# Mutating an antibody Fv against a HIT family protein

The target is a HIT family protein from Erysipelotrichaceae.

Target sequence: MDCIFCEIANGNIPGKTIYENDEVRVILDINPVSYGHALVLPKTHCDSLLECSEKTRNAVFEAAQKVGRHMEDVLGCDGINVLTNIREGAGQTVNHFHVHLIPRYTKKQKPDQLILEFGENDPMDLDQIASELIIKD

Starting Fv, numbered sequentially along each chain: VH: EVQLQQSGPELEKPGASVKISCMASGYTGDFEFDNWVKQSNGKSLEWIGNILPETPFKRYNQKFKDKATLTVDKSSSTAYMQLKSLTSEDSAVYYCARSEFTYYYPTPMEYWGQGTSVTVSS VL: DIVMTQSPATLSVTPGDRVSLSCRASQSIGKHLHWYQQKSHESPRLLIKYASKSVIPSRFSGSGSGSDFTLSINSVEPEDVGVYYCQNTYSVPATFGSGTKLEIK

Here is the predicted structure of the unmutated complex.
Amino acid sequence: MDCIFCEIANGNIPGKTIYENDEVRVILDINPVSYGHALVLPKTHCDSLLECSEKTRNAVFEAAQKVGRHMEDVLGCDGINVLTNIREGAGQTVNHFHVHLIPRYTKKQKPDQLILEFGENDPMDLDQIASELIIKD
Amino acid sequence: EVQLQQSGPELEKPGASVKISCMASGYTGDFEFDNWVKQSNGKSLEWIGNILPETPFKRYNQKFKDKATLTVDKSSSTAYMQLKSLTSEDSAVYYCARSEFTYYYPTPMEYWGQGTSVTVSS
Amino acid sequence: DIVMTQSPATLSVTPGDRVSLSCRASQSIGKHLHWYQQKSHESPRLLIKYASKSVIPSRFSGSGSGSDFTLSINSVEPEDVGVYYCQNTYSVPATFGSGTKLEIK
Repeated sequence: MDCIFCEIANGNIPGKTIYENDEVRVILDINPVSYGHALVLPKTHCDSLLECSEKTRNAVFEAAQKVGRHMEDVLGCDGINVLTNIREGAGQTVNHFHVHLIPRYTKKQKPDQLILEFGENDPMDLDQIASELIIKD
Repeated sequence: EVQLQQSGPELEKPGASVKISCMASGYTGDFEFDNWVKQSNGKSLEWIGNILPETPFKRYNQKFKDKATLTVDKSSSTAYMQLKSLTSEDSAVYYCARSEFTYYYPTPMEYWGQGTSVTVSS
Repeated sequence: DIVMTQSPATLSVTPGDRVSLSCRASQSIGKHLHWYQQKSHESPRLLIKYASKSVIPSRFSGSGSGSDFTLSINSVEPEDVGVYYCQNTYSVPATFGSGTKLEIK
């Protein structure tokens, strides 16, 4: 299986590793949107959050929490965006589950170029949407 | 500056295989993709795939996954593309080209070889 | 696959004209759009990367983002004759447009 994030997570392609254990590798993004922008990569392949095992999901978010606390302590960021894209329509272009950790600097004390904009929609029928999406059991 | 020198023209019969070479000279830095592009009828360009020589990680356009095989010989700084089960539709000019390594996206092709003409007789 | 549609197919111009070549992607590709020039009997040559970043200081400029992109030639010269291709690199496969042939009247 030809997956670039598998190769990076398992050390076959070099990355700037900041944390590693048996299940994950955390690297710096080479096209960072903010100072310290990192990627949490599981070593076991799954396509997205929706396909990963409980073990992999837990390992990834345990690492994200540990590294996130470290970022606050070391970088002095004002917050952290935690992002994972599922499918091409949401911007996933590498089919390997990964979580972005994006430190934020609201006073511009370090580079931060993440821009989040939400458009406006006409009102939606939330009762109908809830009836469609409710999960039973 | 990187220079890419491809092997010469090929004339083949249907059903045969051909292997095109692309030798790099000059310094480009580590971790660059070698890409392959098909040009049909002197105009239509199609990206075939790429290979990262160090690993060698490969990506294929699904259209060519069963037609083309990408390999490298690190000792001679030469990339190869093999085309199998040739038909007249494989008659084209084939280019190798180098692009920058990145995680998320393919990247634009900054350096190109001179092209290799493959003609499959009918 | 992302389809790249170029127009016009052929553009006949007079030296000195300012011209624009259009490229449209079948979905948003951000700025992952590149322009190449191919002169007769030559390999393609990268002109513009990432929609607007010029590779060579020249009369060529690029604009656009999302799905609509334009290559502009400030003042056409006879040496600009050739075919111009746009290319998507938002995803695999990295698809090309069908090209715009630039001719001198």

All structures and binding outcomes here are computed predictions, not measurements.

## Design 1: heavy F31G/L52V

Once heavy F31G/L52V is introduced, the predicted interaction weakens sharply. In the starting template, heavy Phe31 (CDR-H1) rests on target Pro14 and heavy Leu52 (CDR-H2) on target Ile13. The variant cannot be placed reliably. Both mutations remove nonpolar bulk, which probably leaves this target loop poorly covered.

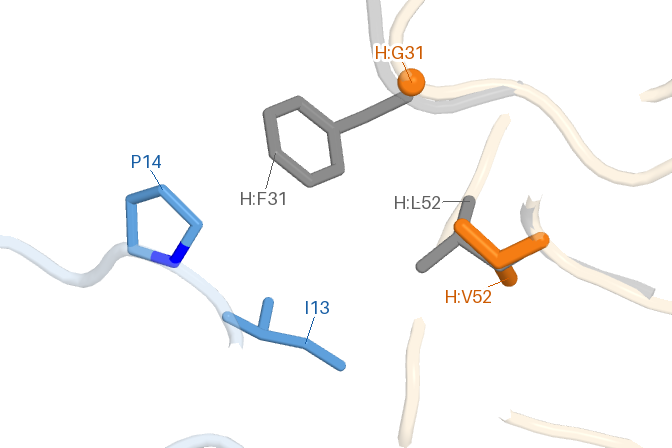
Heavy F31G/L52V laid onto the template's pose near target Ile13 and Pro14, with old side chains gray, new ones orange and target residues blue. In every panel, a dashed line is a polar contact in that particular model; the discussion ignores those that don't recur across predictions.

## Design 2: heavy G29S

Once the heavy G29S variant is adopted, the Fv is expected to bind about as before. Neither glycine nor serine at this CDR-H1 position keeps in contact with the target, which likely explains the tolerance. The template keeps glycine.

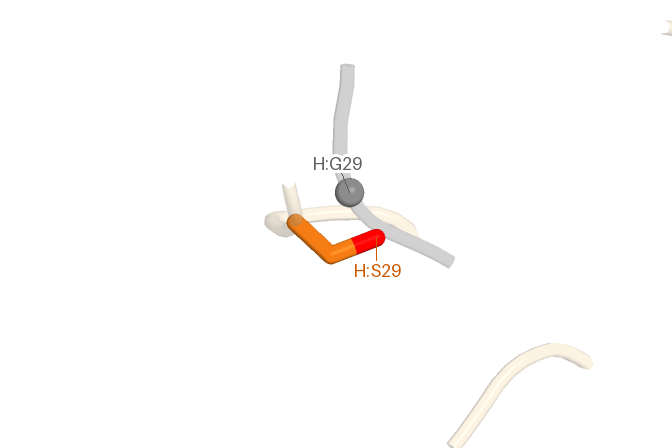
Heavy G29S, with no target residue close enough to draw.

## Design 3: heavy Y104M, light S91A

Should heavy Y104M and light S91A be adopted, the target is predicted to be held far more weakly. Heavy Tyr104 (CDR-H3) lies against target Phe5, Asp29, Leu39 and His100, hydrogen-bonds to Asp29 and makes a backbone hydrogen bond to Thr93. Light Ser91 (CDR-L3) only grazes target Glu88. No dependable pose emerges. Methionine has neither a ring nor a side-chain donor for Asp29, making it the likelier cause, though it is not tested alone.

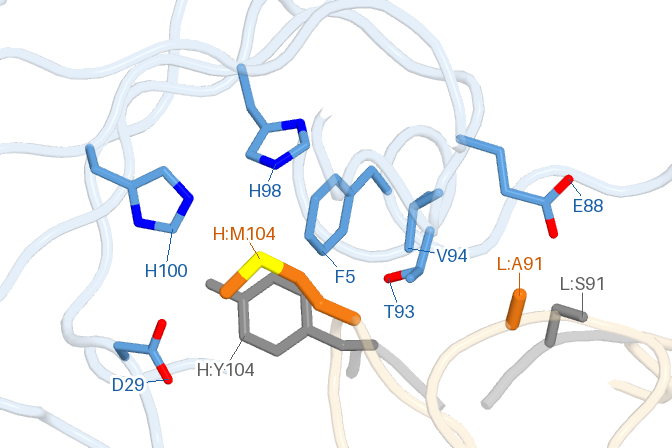
Heavy Y104M and light S91A, with target residues including Phe5, Asp29, Glu88 and Thr93.

## Design 4: heavy K58R/Y103L

With heavy K58R/Y103L, predicted affinity falls far below the template's. Heavy Lys58 (CDR-H2) just brushes target Asp2, whereas heavy Tyr103 (CDR-H3) occupies a largely hydrophobic pocket of target Phe5, Ile8, Ile27, Asp29, Ile30 and Leu39. The variant's position is uncertain. Arginine conserves the charge, so suspicion falls on leucine, which may be too short to fill the pocket.

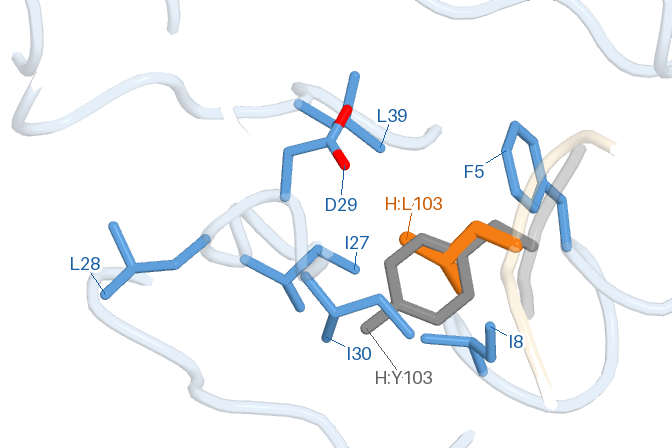
Heavy Y103L among target Phe5, Ile8, Ile27, Leu28, Asp29, Ile30 and Leu39.

## Design 5: heavy T102D/Y104H

The heavy T102D/Y104H substitution greatly enhances predicted affinity. In CDR-H3, Thr102 only skims target Ile4, Ile30 and Asn31. Its replacement, Asp102, hydrogen-bonds to Asn31, although it sits near the like charge of target Asp29. Heavy His104 preserves the tyrosine's hydrogen bonds to target Asp29 and Thr93 and its packing against Phe5 and Leu39, but no longer against Asp29 or His100.

The added hydrogen bond and a compact polar ring may both help, but their shares cannot be separated. This design becomes the template.

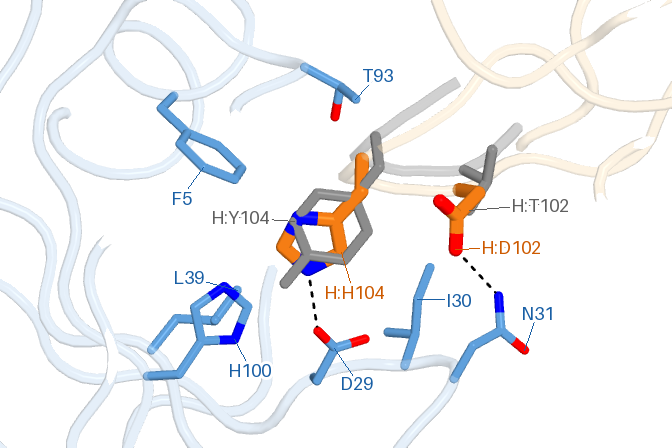
Heavy T102D/Y104H, with target residues including Phe5, Asp29, Asn31, Leu39 and Thr93.

## Design 6: heavy Y103N, light Y90Q

Once heavy Y103N and light Y90Q are introduced, the modelled interaction becomes much weaker. Heavy Tyr103 fills the target's hydrophobic pocket, and light Tyr90 (CDR-L3) leans on target Thr93. With both rings exchanged for amides, no convincing complex forms in the prediction. Lost packing at either site could be responsible. The template stands.

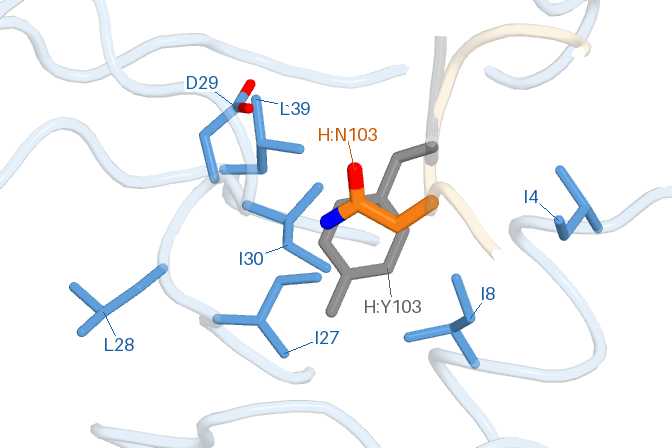
Heavy Y103N, with target residues including Ile8, Ile27, Ile30 and Leu39.

## Design 7: heavy Y103F

Once the heavy Y103F variant is adopted, the Fv is predicted to bind much more loosely. Phenylalanine keeps the tyrosine's contacts with target Phe5, Ile8, Ile27, Asp29 and Ile30, and adds Leu39. Elsewhere, heavy Leu52 parts from target Ile13 and light Tyr90 from target Thr93.

The pocket contacts do not explain so large a loss. Only the hydroxyl is removed, so it may help seat the whole Fv, although it shows no hydrogen bond in this template. Tyrosine stays.

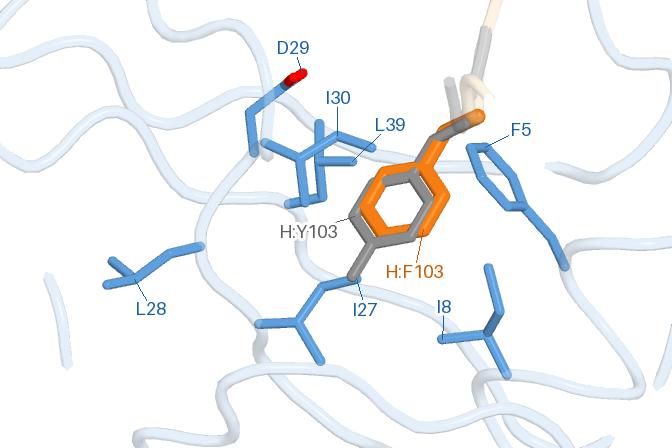
Heavy Y103F, with target residues including Phe5, Ile8, Ile27, Asp29, Ile30 and Leu39.

## Design 8: heavy L52F/D102S

Should heavy L52F/D102S be adopted, the expected hold on the target is far weaker. In the template, heavy Leu52 touches target Ile13 and heavy Asp102 bonds to target Asn31. The variant has no trustworthy pose. Phenylalanine may crowd Ile13, or serine may fall short of Asn31, and removing the charge beside target Asp29 does not rescue the pair. Neither mutation is kept.

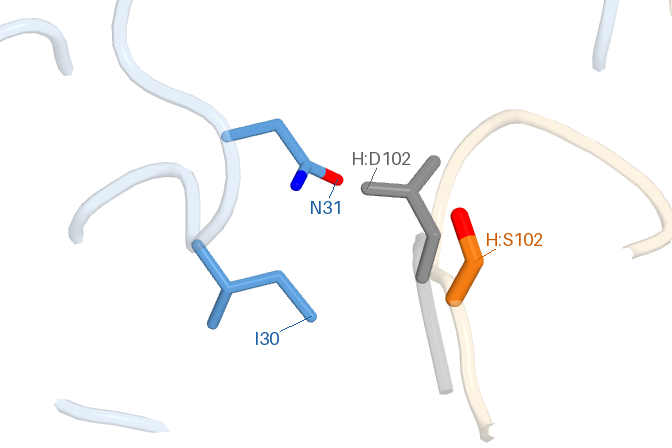
Heavy D102S beside target Ile30 and Asn31.

## Design 9: heavy H104F/Y105S

For heavy H104F/Y105S, computed affinity is diminished relative to the template. Heavy Phe104 retains the histidine's packing against target Phe5 and Leu39 and the backbone bond to Thr93. It also reaches Val94, His98 and His100, but cannot hydrogen-bond to Asp29. Next to it in CDR-H3, Ser105 loses the tyrosine's contact with target Thr93. Broader packing apparently fails to repay these losses, and the template is unchanged.

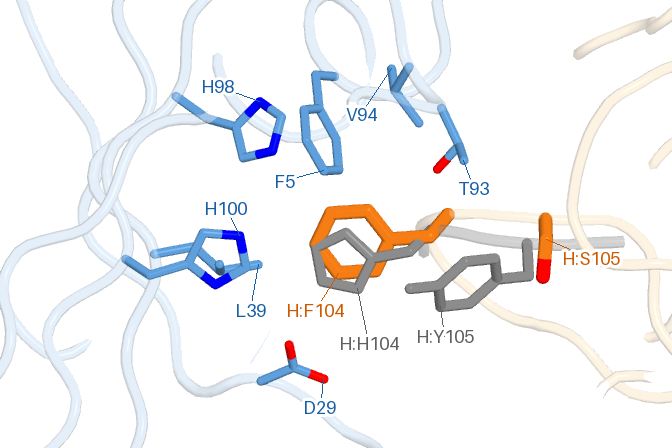
Heavy H104F/Y105S, with target residues including Asp29, Thr93, Val94, His98 and His100.

## Design 10: light Y90K

The light Y90K substitution severely reduces predicted affinity. The template's tyrosine lies against target Thr93, while the lysine variant cannot be docked with any certainty. A flexible, charged chain seems a poor substitute for a flat ring here, even with target Glu88 nearby. The mutation is dropped.

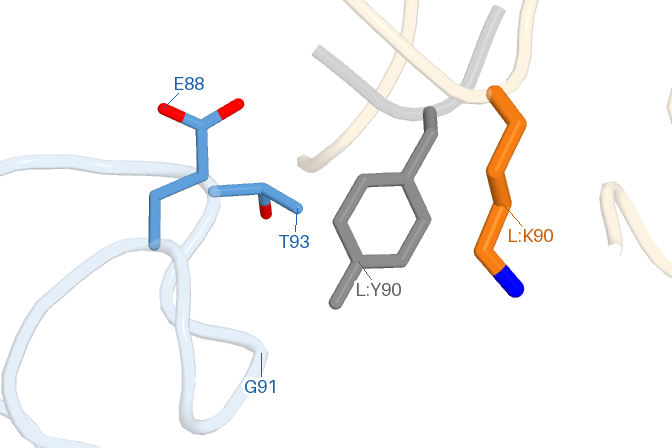
Light Y90K near target Glu88, Gly91 and Thr93.

## Design 11: heavy F101L

Once heavy F101L is introduced, the predicted interaction strengthens. Phe101 in CDR-H3 contacts target Ile4, Ile13 and Ile30, whereas leucine keeps only Ile30. Meanwhile, heavy Tyr103 gains a hydrogen bond to the backbone of target Pro14. The smaller side chain may let the loop settle more comfortably, though that bond does not persist in later templates. This design becomes the template.

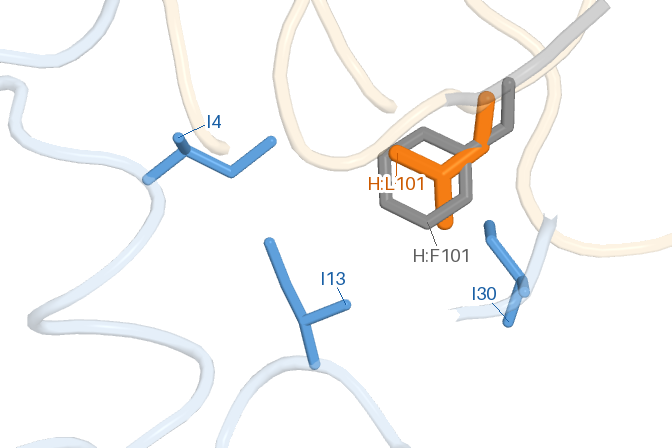
Heavy F101L with target Ile4, Ile13 and Ile30.

## Design 12: heavy P106L, light Y90W

Once the variant with heavy P106L and light Y90W is adopted, the Fv is expected to bind more tightly. Light Trp90 extends the tyrosine's contact with target Thr93 to Gly91, and heavy Phe57 (CDR-H2) now also reaches target Ile13. Heavy position 106 in CDR-H3 has no lasting target contact as either proline or leucine.

The broader indole plausibly covers the target loop better, but removing proline could also help by reshaping CDR-H3. Both mutations enter the template.

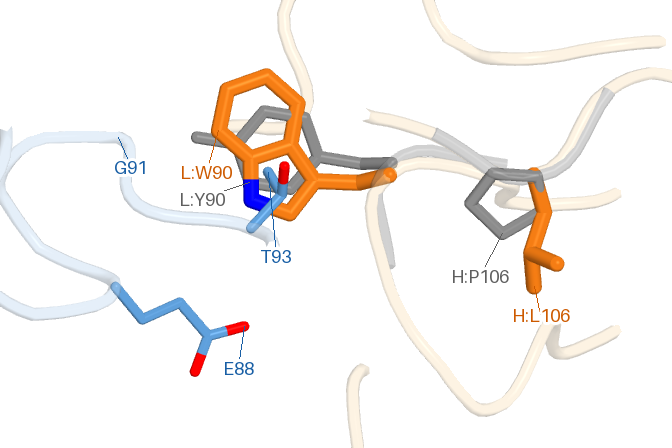
Light Y90W and heavy P106L, with target Glu88, Gly91 and Thr93.

## Design 13: heavy D102E/Y103S

Should heavy D102E/Y103S be adopted, the target is predicted to be held much more weakly. The template's Asp102 bonds to target Asn31 while its Tyr103 fills the pocket, but the variant finds no reliable placement. Serine would leave the pocket mostly empty, and the longer glutamate may misalign with Asn31. Neither is carried forward.

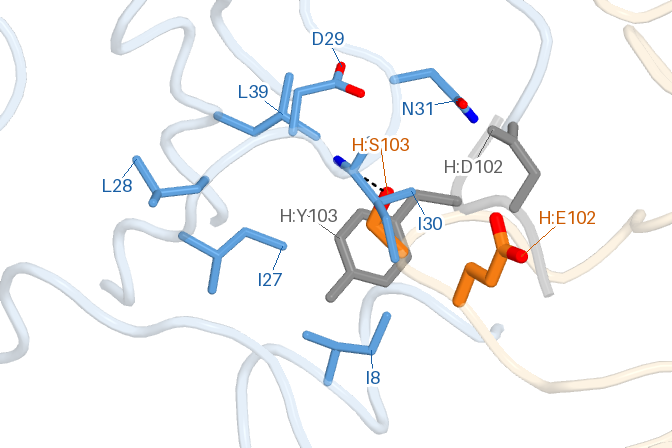
Heavy D102E/Y103S, with target residues including Ile8, Ile27, Ile30 and Asn31.

## Design 14: heavy H104Y, light W90Y

With heavy H104Y and light W90Y, both reversions to starting residues, predicted affinity drops steeply. Heavy Tyr104 still hydrogen-bonds to target Asp29 and packs against it and Phe5, but loses the histidine's Leu39 contact and backbone bond to Thr93. Light Tyr90 gives up the tryptophan's packing on target Gly91 and Thr93, only grazing Glu88 and Thr93.

Heavy Phe31 newly meets target Ile13, and heavy Thr55 (CDR-H2) meets target Asn12, without making up the difference. A loosened grip around Thr93, from either mutation or both, is a plausible cause. The template is retained.

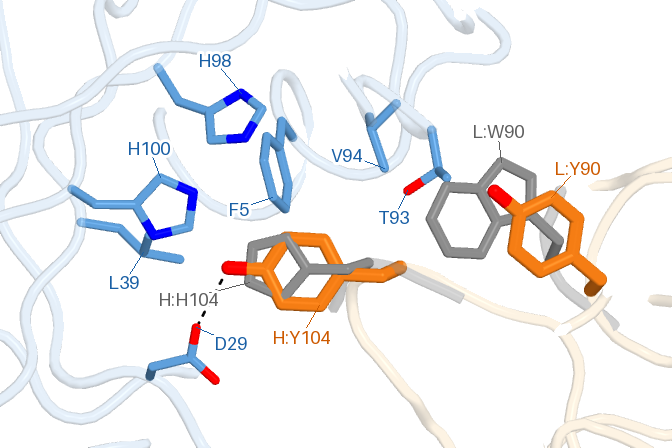
Heavy H104Y and light W90Y, with target residues including Phe5, Asp29, Leu39 and Thr93.

## Design 15: heavy Y103G

The heavy Y103G substitution greatly reduces computed affinity. Glycine removes the side chain that contacts target Phe5, Ile8, Ile27, Asp29 and Ile30, and the pose becomes uncertain. An empty pocket and a more flexible loop probably both contribute. The template keeps tyrosine.

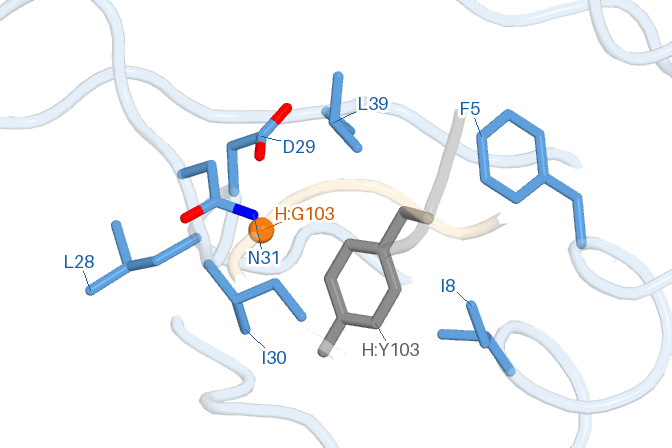
Heavy Y103G laid onto the template's pose, with target residues including Phe5, Ile8, Asp29 and Ile30.

## The final template

Design 12 is the best overall, carrying heavy F101L/T102D/Y104H/P106L and light Y90W. Its interface is confidently modelled, and it is predicted to bind far better than the starting Fv.

Final Fv: VH: EVQLQQSGPELEKPGASVKISCMASGYTGDFEFDNWVKQSNGKSLEWIGNILPETPFKRYNQKFKDKATLTVDKSSSTAYMQLKSLTSEDSAVYYCARSELDYHYLTPMEYWGQGTSVTVSS VL: DIVMTQSPATLSVTPGDRVSLSCRASQSIGKHLHWYQQKSHESPRLLIKYASKSVIPSRFSGSGSGSDFTLSINSVEPEDVGVYYCQNTWSVPATFGSGTKLEIK

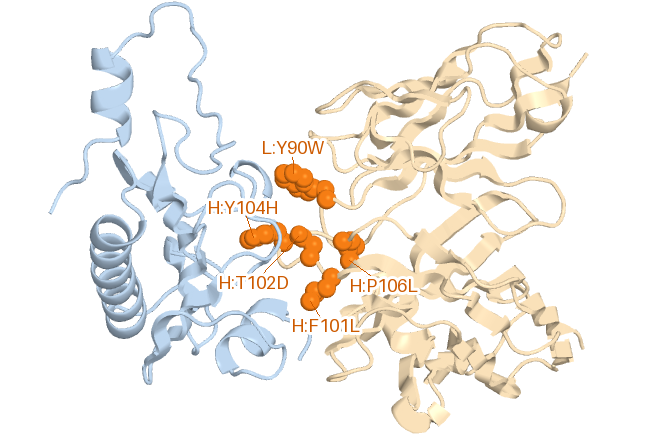
The final complex, with the target pale blue, the Fv pale orange and side chains that differ from the start as orange spheres.

## What the predictions favor

CDR-H3 carries the core of the interface. The predictions favor tyrosine at heavy 103, in the pocket around target Phe5, Ile8, Ile27 and Ile30. Every design that replaces it fares far worse, even with phenylalanine. Beside it, they favor leucine over phenylalanine at heavy 101 against target Ile30. They also favor the pairing of heavy Asp102, bonded to target Asn31, with heavy His104, a small polar ring bonded to target Asp29.

Around this core, the preferred design covers target Gly91 and Thr93 with aromatic side chains, light Trp90 and heavy Tyr105, while light Gln27 hydrogen-bonds to target Glu88. Heavy Phe31, Leu52, Thr55 and Phe57 pack against the target's N-terminal region, including Ile4, Ile13 and Pro14.

The predictions argue against lysine at light 90 and, from paired mutations only, against trimming heavy 31 and 52 or giving up the side-chain hydrogen bond at heavy 104. They do not reward contact for its own sake, since heavy Leu101 touches less of the target than phenylalanine and is still preferred.